A helical minibinder against the penicillinase repressor

The starting design was a 77-residue minibinder that laid its second helix across a patch of helices and loops on the penicillinase repressor, with its other helices touching the target on either side. All structures and changes in binding described here were computed, not measured.

Target sequence: MTDRLSELPDAELEVLKALWDCGPSTVRAVLNHLHERGRRVAYTTVLTFLSRLEQKGLVRSDKSDMAYVYRAKVSREQVTRSRVRSLIRQLYDGVAGPLAVQLIKDEKLSRKEIDELHKLIERLDSQGGSKRSSDE

Starting binder sequence: SELDEALSEPRLWRPADAALGYLRSARYRGERLTKEEAKRQVRAHLERNRSKFPPMTEAEMQLILEFVAQAVAEILQ

Along the binder's second helix, D17 hydrogen-bonded to target Y43, L20 rested against target V27, Y43 and L47, and R24, S25 and Y28 gathered around target Y68. Binder A18, H45, N49, K52 and F53 surrounded M66 in a target loop. Binder L7 and W13 met target R28, while binder F67 and I75 leaned on the target helix carrying Y43, T44 and L47.

The first variant changed R to Y at binder position 24. The arginine had formed a salt bridge with target E54, hydrogen-bonded to S51 and Y70, and lain against Y68 and Y70. Swapped into the starting design, the substitution was predicted to impair binding severely. No reliable pose emerged, but a rigid ring may fit poorly where a flexible chain had threaded among polar groups.

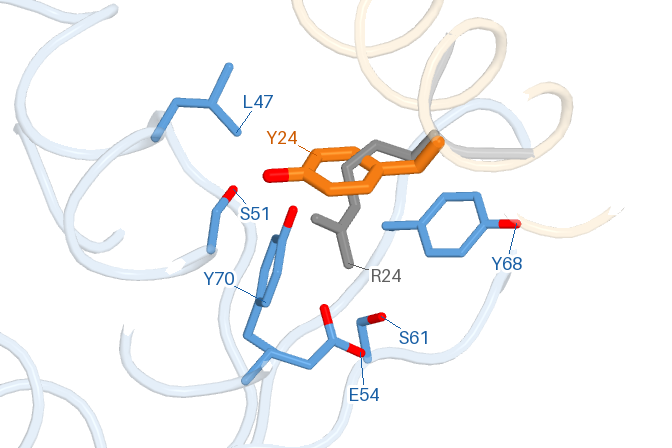
R to Y at position 24, overlaid on the earlier pose, with the old side chain gray, the new one orange and target residues including E54, Y68 and Y70 blue. Here and below, any dashes link polar atoms that lie close in one sampled model; the discussion ignores those that don't recur across predictions.

The next substitution was R to S at binder position 27, where the arginine only grazed target Q55. In this binder, serine reduced predicted binding and was not kept. The complex could not be placed with confidence, and so slight a contact does not explain the loss.

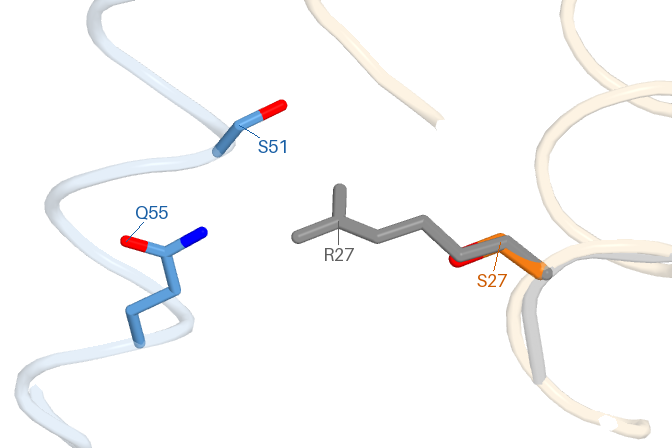
R to S at position 27, overlaid on the earlier pose beside target S51 and Q55.

In the binder's third helix, K to R at position 52 replaced a lysine that paired with target D65 and touched M66. Relative to the starting design, it seemed to favor complex formation in the predictions, and this became the best design so far. Arginine kept both contacts, perhaps engaging the carboxylate better with its broad guanidinium group. Elsewhere, binder L7 took over from L20 against target Y43, and binder S25 gained a hydrogen bond to target K63.

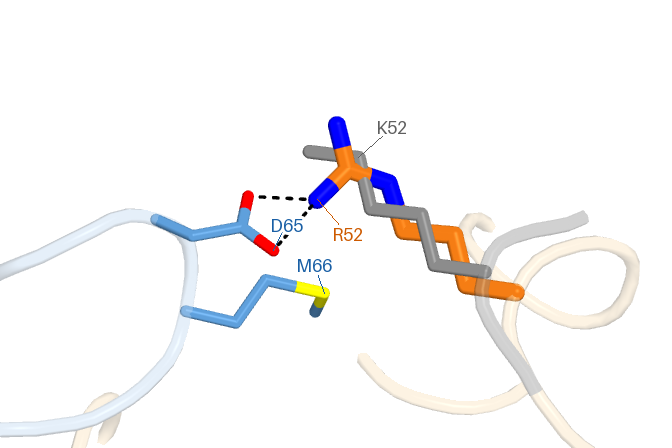
K to R at position 52, with target D65 and M66.

With R52 in place, R to Y at binder position 24 was tried again. Here the arginine paired with target E54, hydrogen-bonded to S61 and Y70, and touched Y68. Taken on its own, the substitution appeared to disfavor modelled binding strongly and was dropped. Again there was no dependable pose, consistent with a poor fit for the ring.

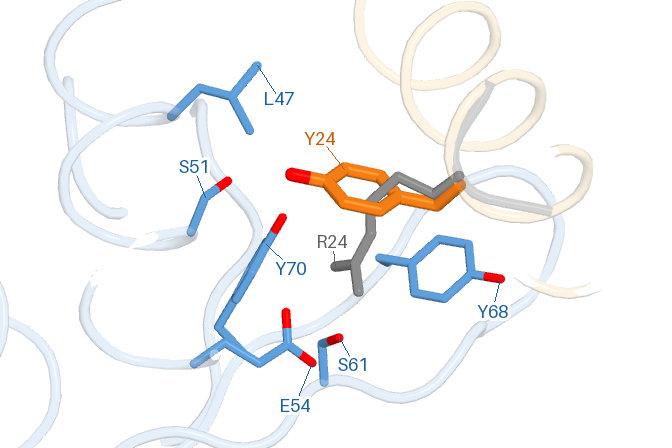
R to Y at position 24, laid onto the earlier pose among target E54, S61, Y68 and Y70.

Another variant changed S to Y at position 8 in the binder's first helix, where serine had no persistent target contact. Introduced into the best design so far, it greatly impaired predicted binding and was discarded. Its placement was uncertain, and the contacts offer no explanation, though the added bulk might have disturbed neighboring binder L7.

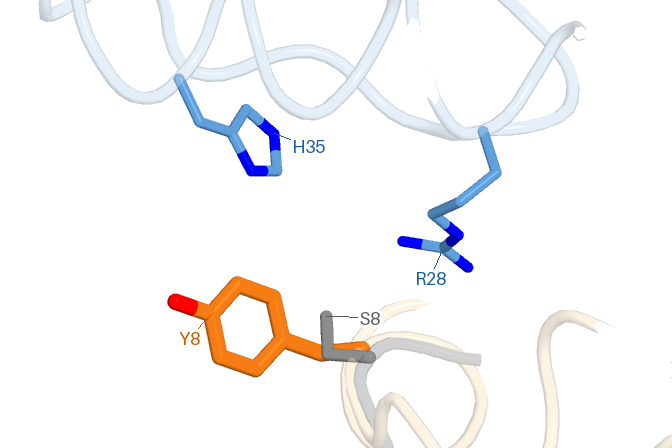
S to Y at position 8, overlaid on the earlier pose near target R28 and H35.

A to K at binder position 18 replaced a methyl group lying against target M66. In this binder, lysine sharply reduced computed binding, so alanine stayed. No convincing pose was found; a long, charged side chain probably crowded the space that the methionine occupied.

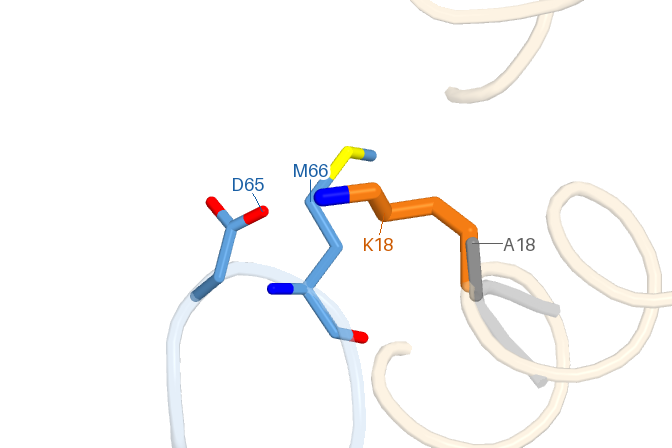
A to K at position 18, overlaid on the earlier pose with target D65 and M66.

F to A at position 53, in a binder loop, changed another residue touching target M66. Relative to the best design so far, it seemed to disfavor the modelled complex heavily and was set aside. The pose was unresolved, but removing the ring plausibly took a hydrophobic wall from the methionine's pocket.

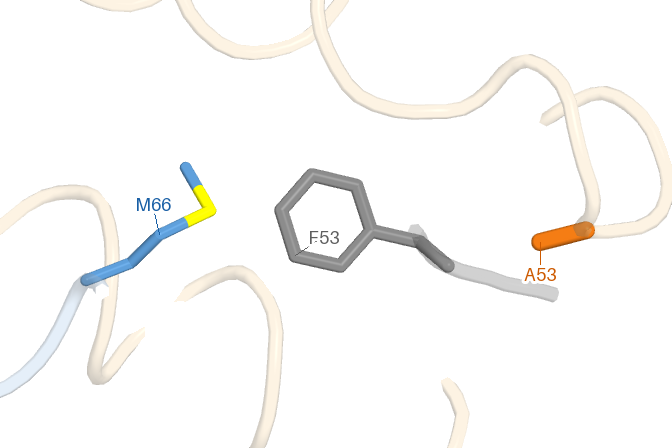
F to A at position 53, laid onto the earlier pose beside target M66.

In the binder's fourth helix, F to N at position 67 replaced a ring resting on target Y43 and T44. By itself, this appeared to weaken predicted binding greatly, and phenylalanine was retained. New contacts could not be assigned reliably, though a small polar amide would presumably cover that surface poorly.

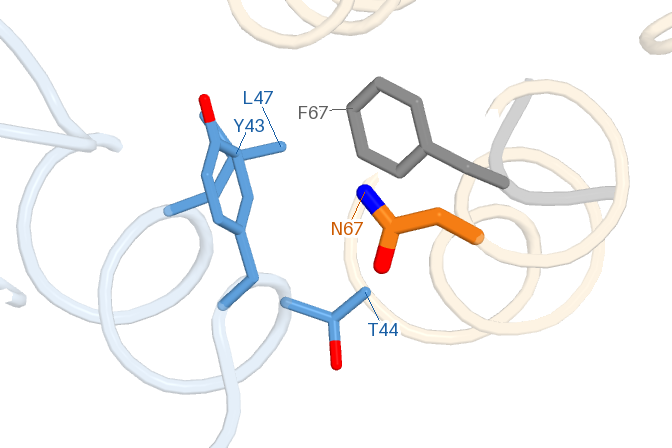
F to N at position 67, with target Y43, T44 and L47.

D to H at binder position 17 exchanged the aspartate that hydrogen-bonded to target Y43. Placed in the best design so far, histidine was predicted to impair binding severely and was not kept. There was no trustworthy pose, but the larger, mostly neutral ring may have been unable to reproduce the carboxylate's hydrogen bonding.

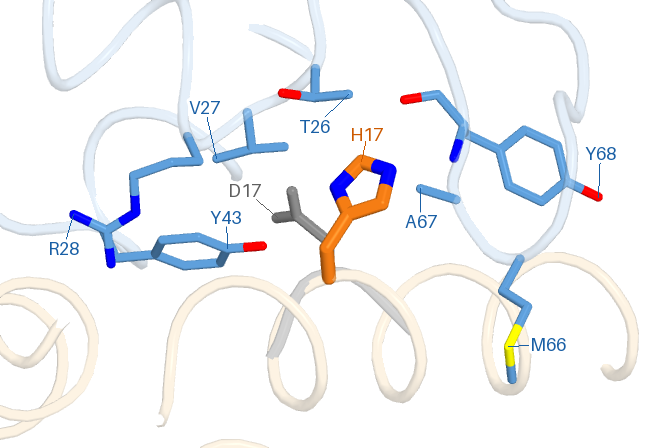
D to H at position 17, overlaid on the earlier pose among target T26, R28, Y43 and A67.

D to Y at binder position 17 replaced that same partner of target Y43. In this binder, tyrosine also cut predicted binding steeply, and aspartate remained. This complex was likewise poorly defined. Together, the two variants suggested a tight site suited to a small, charged hydrogen-bond acceptor.

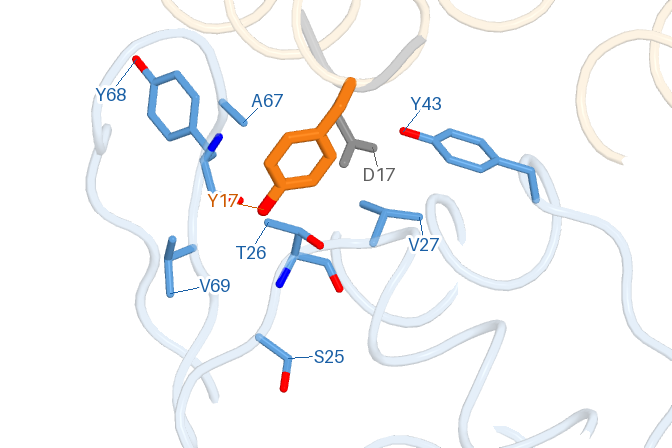
D to Y at position 17, overlaid on the earlier pose among target T26, V27, Y43 and Y68.

Then came Y to L at binder position 28. The tyrosine had touched target E54, S61 and Y68 at the start, but held no consistent contact in the R52 design. Relative to that design, leucine seemed to favor the computed complex and was carried forward. It settled against target Y68, while binder D17 gained hydrogen bonds to target T26 and the backbone of R28. Binder L20 returned to target Y43 as binder L7 left it. The smaller side chain may have let the helix seat more closely.

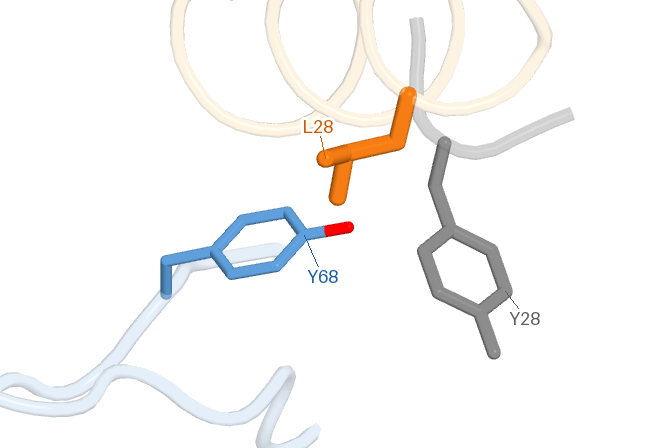
Y to L at position 28, with target Y68.

In the design carrying L28 and R52, R to Y at binder position 24 replaced an arginine that paired with target E54, hydrogen-bonded to S61 and touched Y68. Taken alone, it appeared to disfavor predicted binding strongly and was dropped. No clear pose emerged, and the same result in three backgrounds pointed to a local problem with tyrosine.

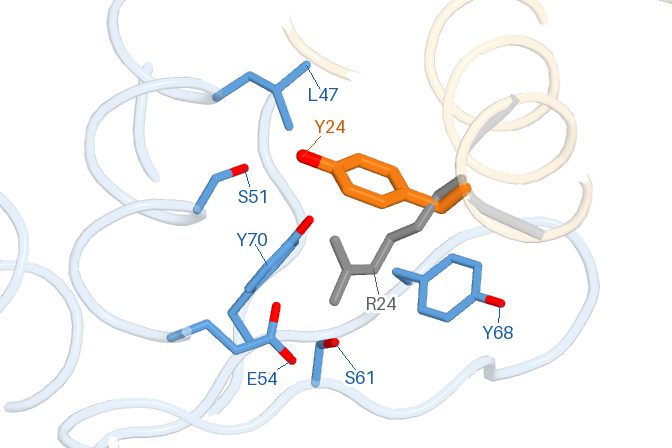
R to Y at position 24, superposed on the earlier pose with target E54, S61 and Y68.

R to Q at binder position 24 replaced the same arginine, with its contacts to target E54, S61 and Y68. Swapped into the best design so far, it boosted predicted binding and was kept. Glutamine gave up the salt bridge but lay against target Y68 and hydrogen-bonded to Y70. Binder S25 added a backbone hydrogen bond with target Y68, and binder D17 and L28 came against target R28 and K63, respectively. A slim, flexible polar chain apparently mattered more here than positive charge.

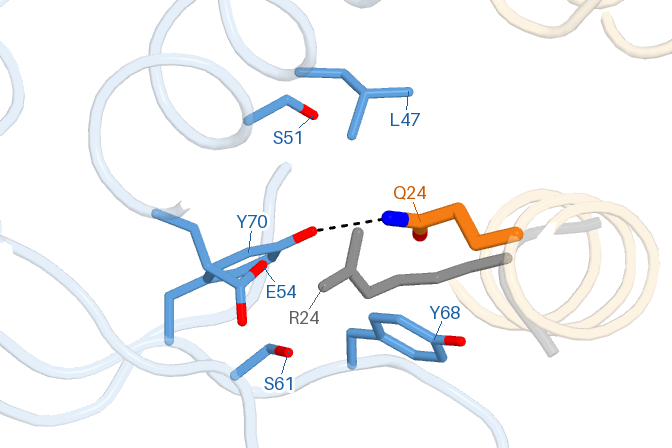
R to Q at position 24, with target E54, S61, Y68 and Y70.

F to L at binder position 53 changed the ring beside target M66. In this binder, leucine left predicted binding about the same, so phenylalanine stayed. Leucine still touched the methionine. Binder D4, R14 and D17 gained contacts with the target's Y43 backbone, D65 and A67, respectively, while binder I75 lost target T44. Set beside the alanine variant, this suggested a need for hydrophobic bulk, aromatic or not.

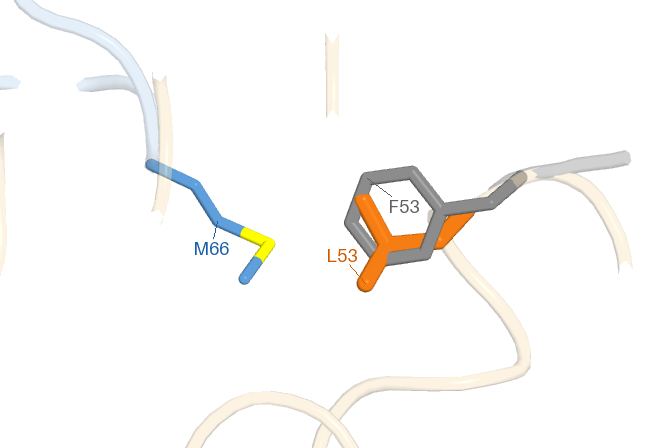
F to L at position 53, with target M66.

L to E at binder position 28 replaced a leucine that now rested on target K63. Relative to the best design so far, it seemed to leave modelled complex formation essentially unaffected, and leucine was retained. Glutamate formed a salt bridge with target K63 and both touched and hydrogen-bonded to Y68. However, binder S25 lost a hydrogen bond to that tyrosine, and binder I75 left target T44. Those losses, with the cost of stripping water from a charge, may have offset the gains.

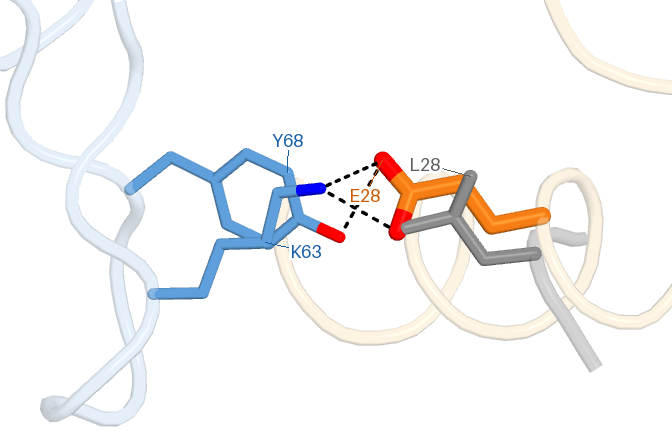
L to E at position 28, with target K63 and Y68.

F to Y at binder position 67 added a hydroxyl to the ring lying on target Y43. On its own, it appeared to disfavor computed binding strongly and was not adopted. Tyrosine touched target Y43 and T44, binder R14 paired with target D65, and binder Q24 and R27 reached target E54. Yet binder W13, A16 and D17 lost their respective contacts with target N32, Y43 and T26. The hydroxyl may have shifted the binder, though this mixed exchange does not readily explain so large a drop.

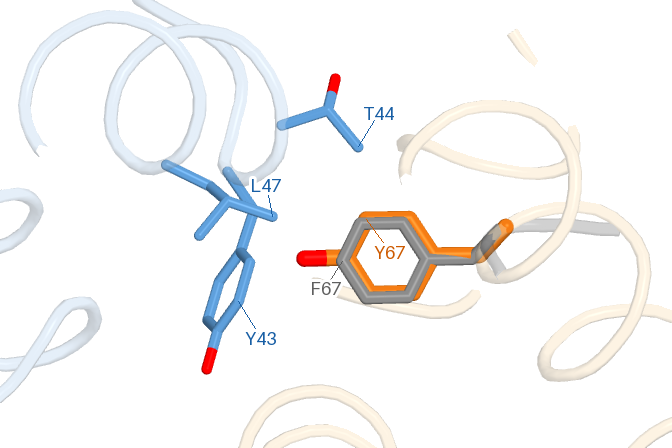
F to Y at position 67, with the old binder laid onto the new pose beside target Y43, T44 and L47.

The best design overall carried K to R at position 52, Y to L at position 28 and R to Q at position 24. Its predicted binding ranked far above that of the start, and its interface was modelled with confidence.

Final binder sequence: SELDEALSEPRLWRPADAALGYLQSARLRGERLTKEEAKRQVRAHLERNRSRFPPMTEAEMQLILEFVAQAVAEILQ

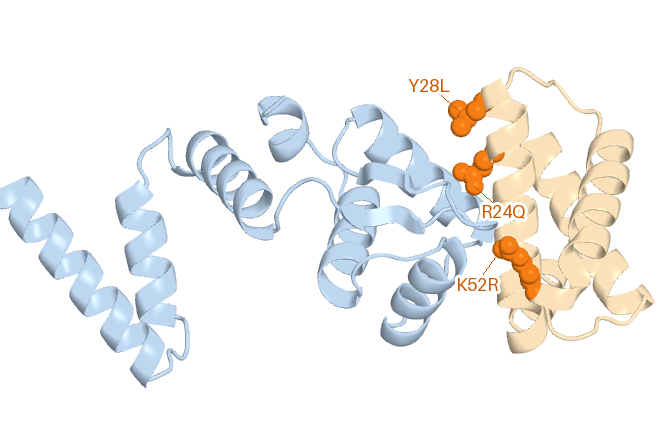
The whole final complex, with the target pale blue, the binder pale orange and the side chains that differ from the start as orange spheres.

Against this target, the predictions favored a binder whose second helix carried the interface: a compact aspartate at 17 to bond with target T26, Y43 and the R28 backbone, and glutamine at 24, ahead of arginine, beside target Y68 and Y70. Leucine and glutamate served about equally at binder position 28, near target K63. Binder W13, L20 and S25 also made contacts but were never varied. Around target M66, the predictions favored a small alanine at binder position 18, a sizable hydrophobic residue at 53, and arginine at 52 to pair with target D65. Against target Y43, they preferred plain phenylalanine at binder position 67.

They disfavored rings at binder positions 17 and 24, lysine at 18, alanine at 53 and the more polar replacements at 67. Tyrosine at 8 and serine at 27 also lowered predicted binding, so having few target contacts did not make a position safe to change.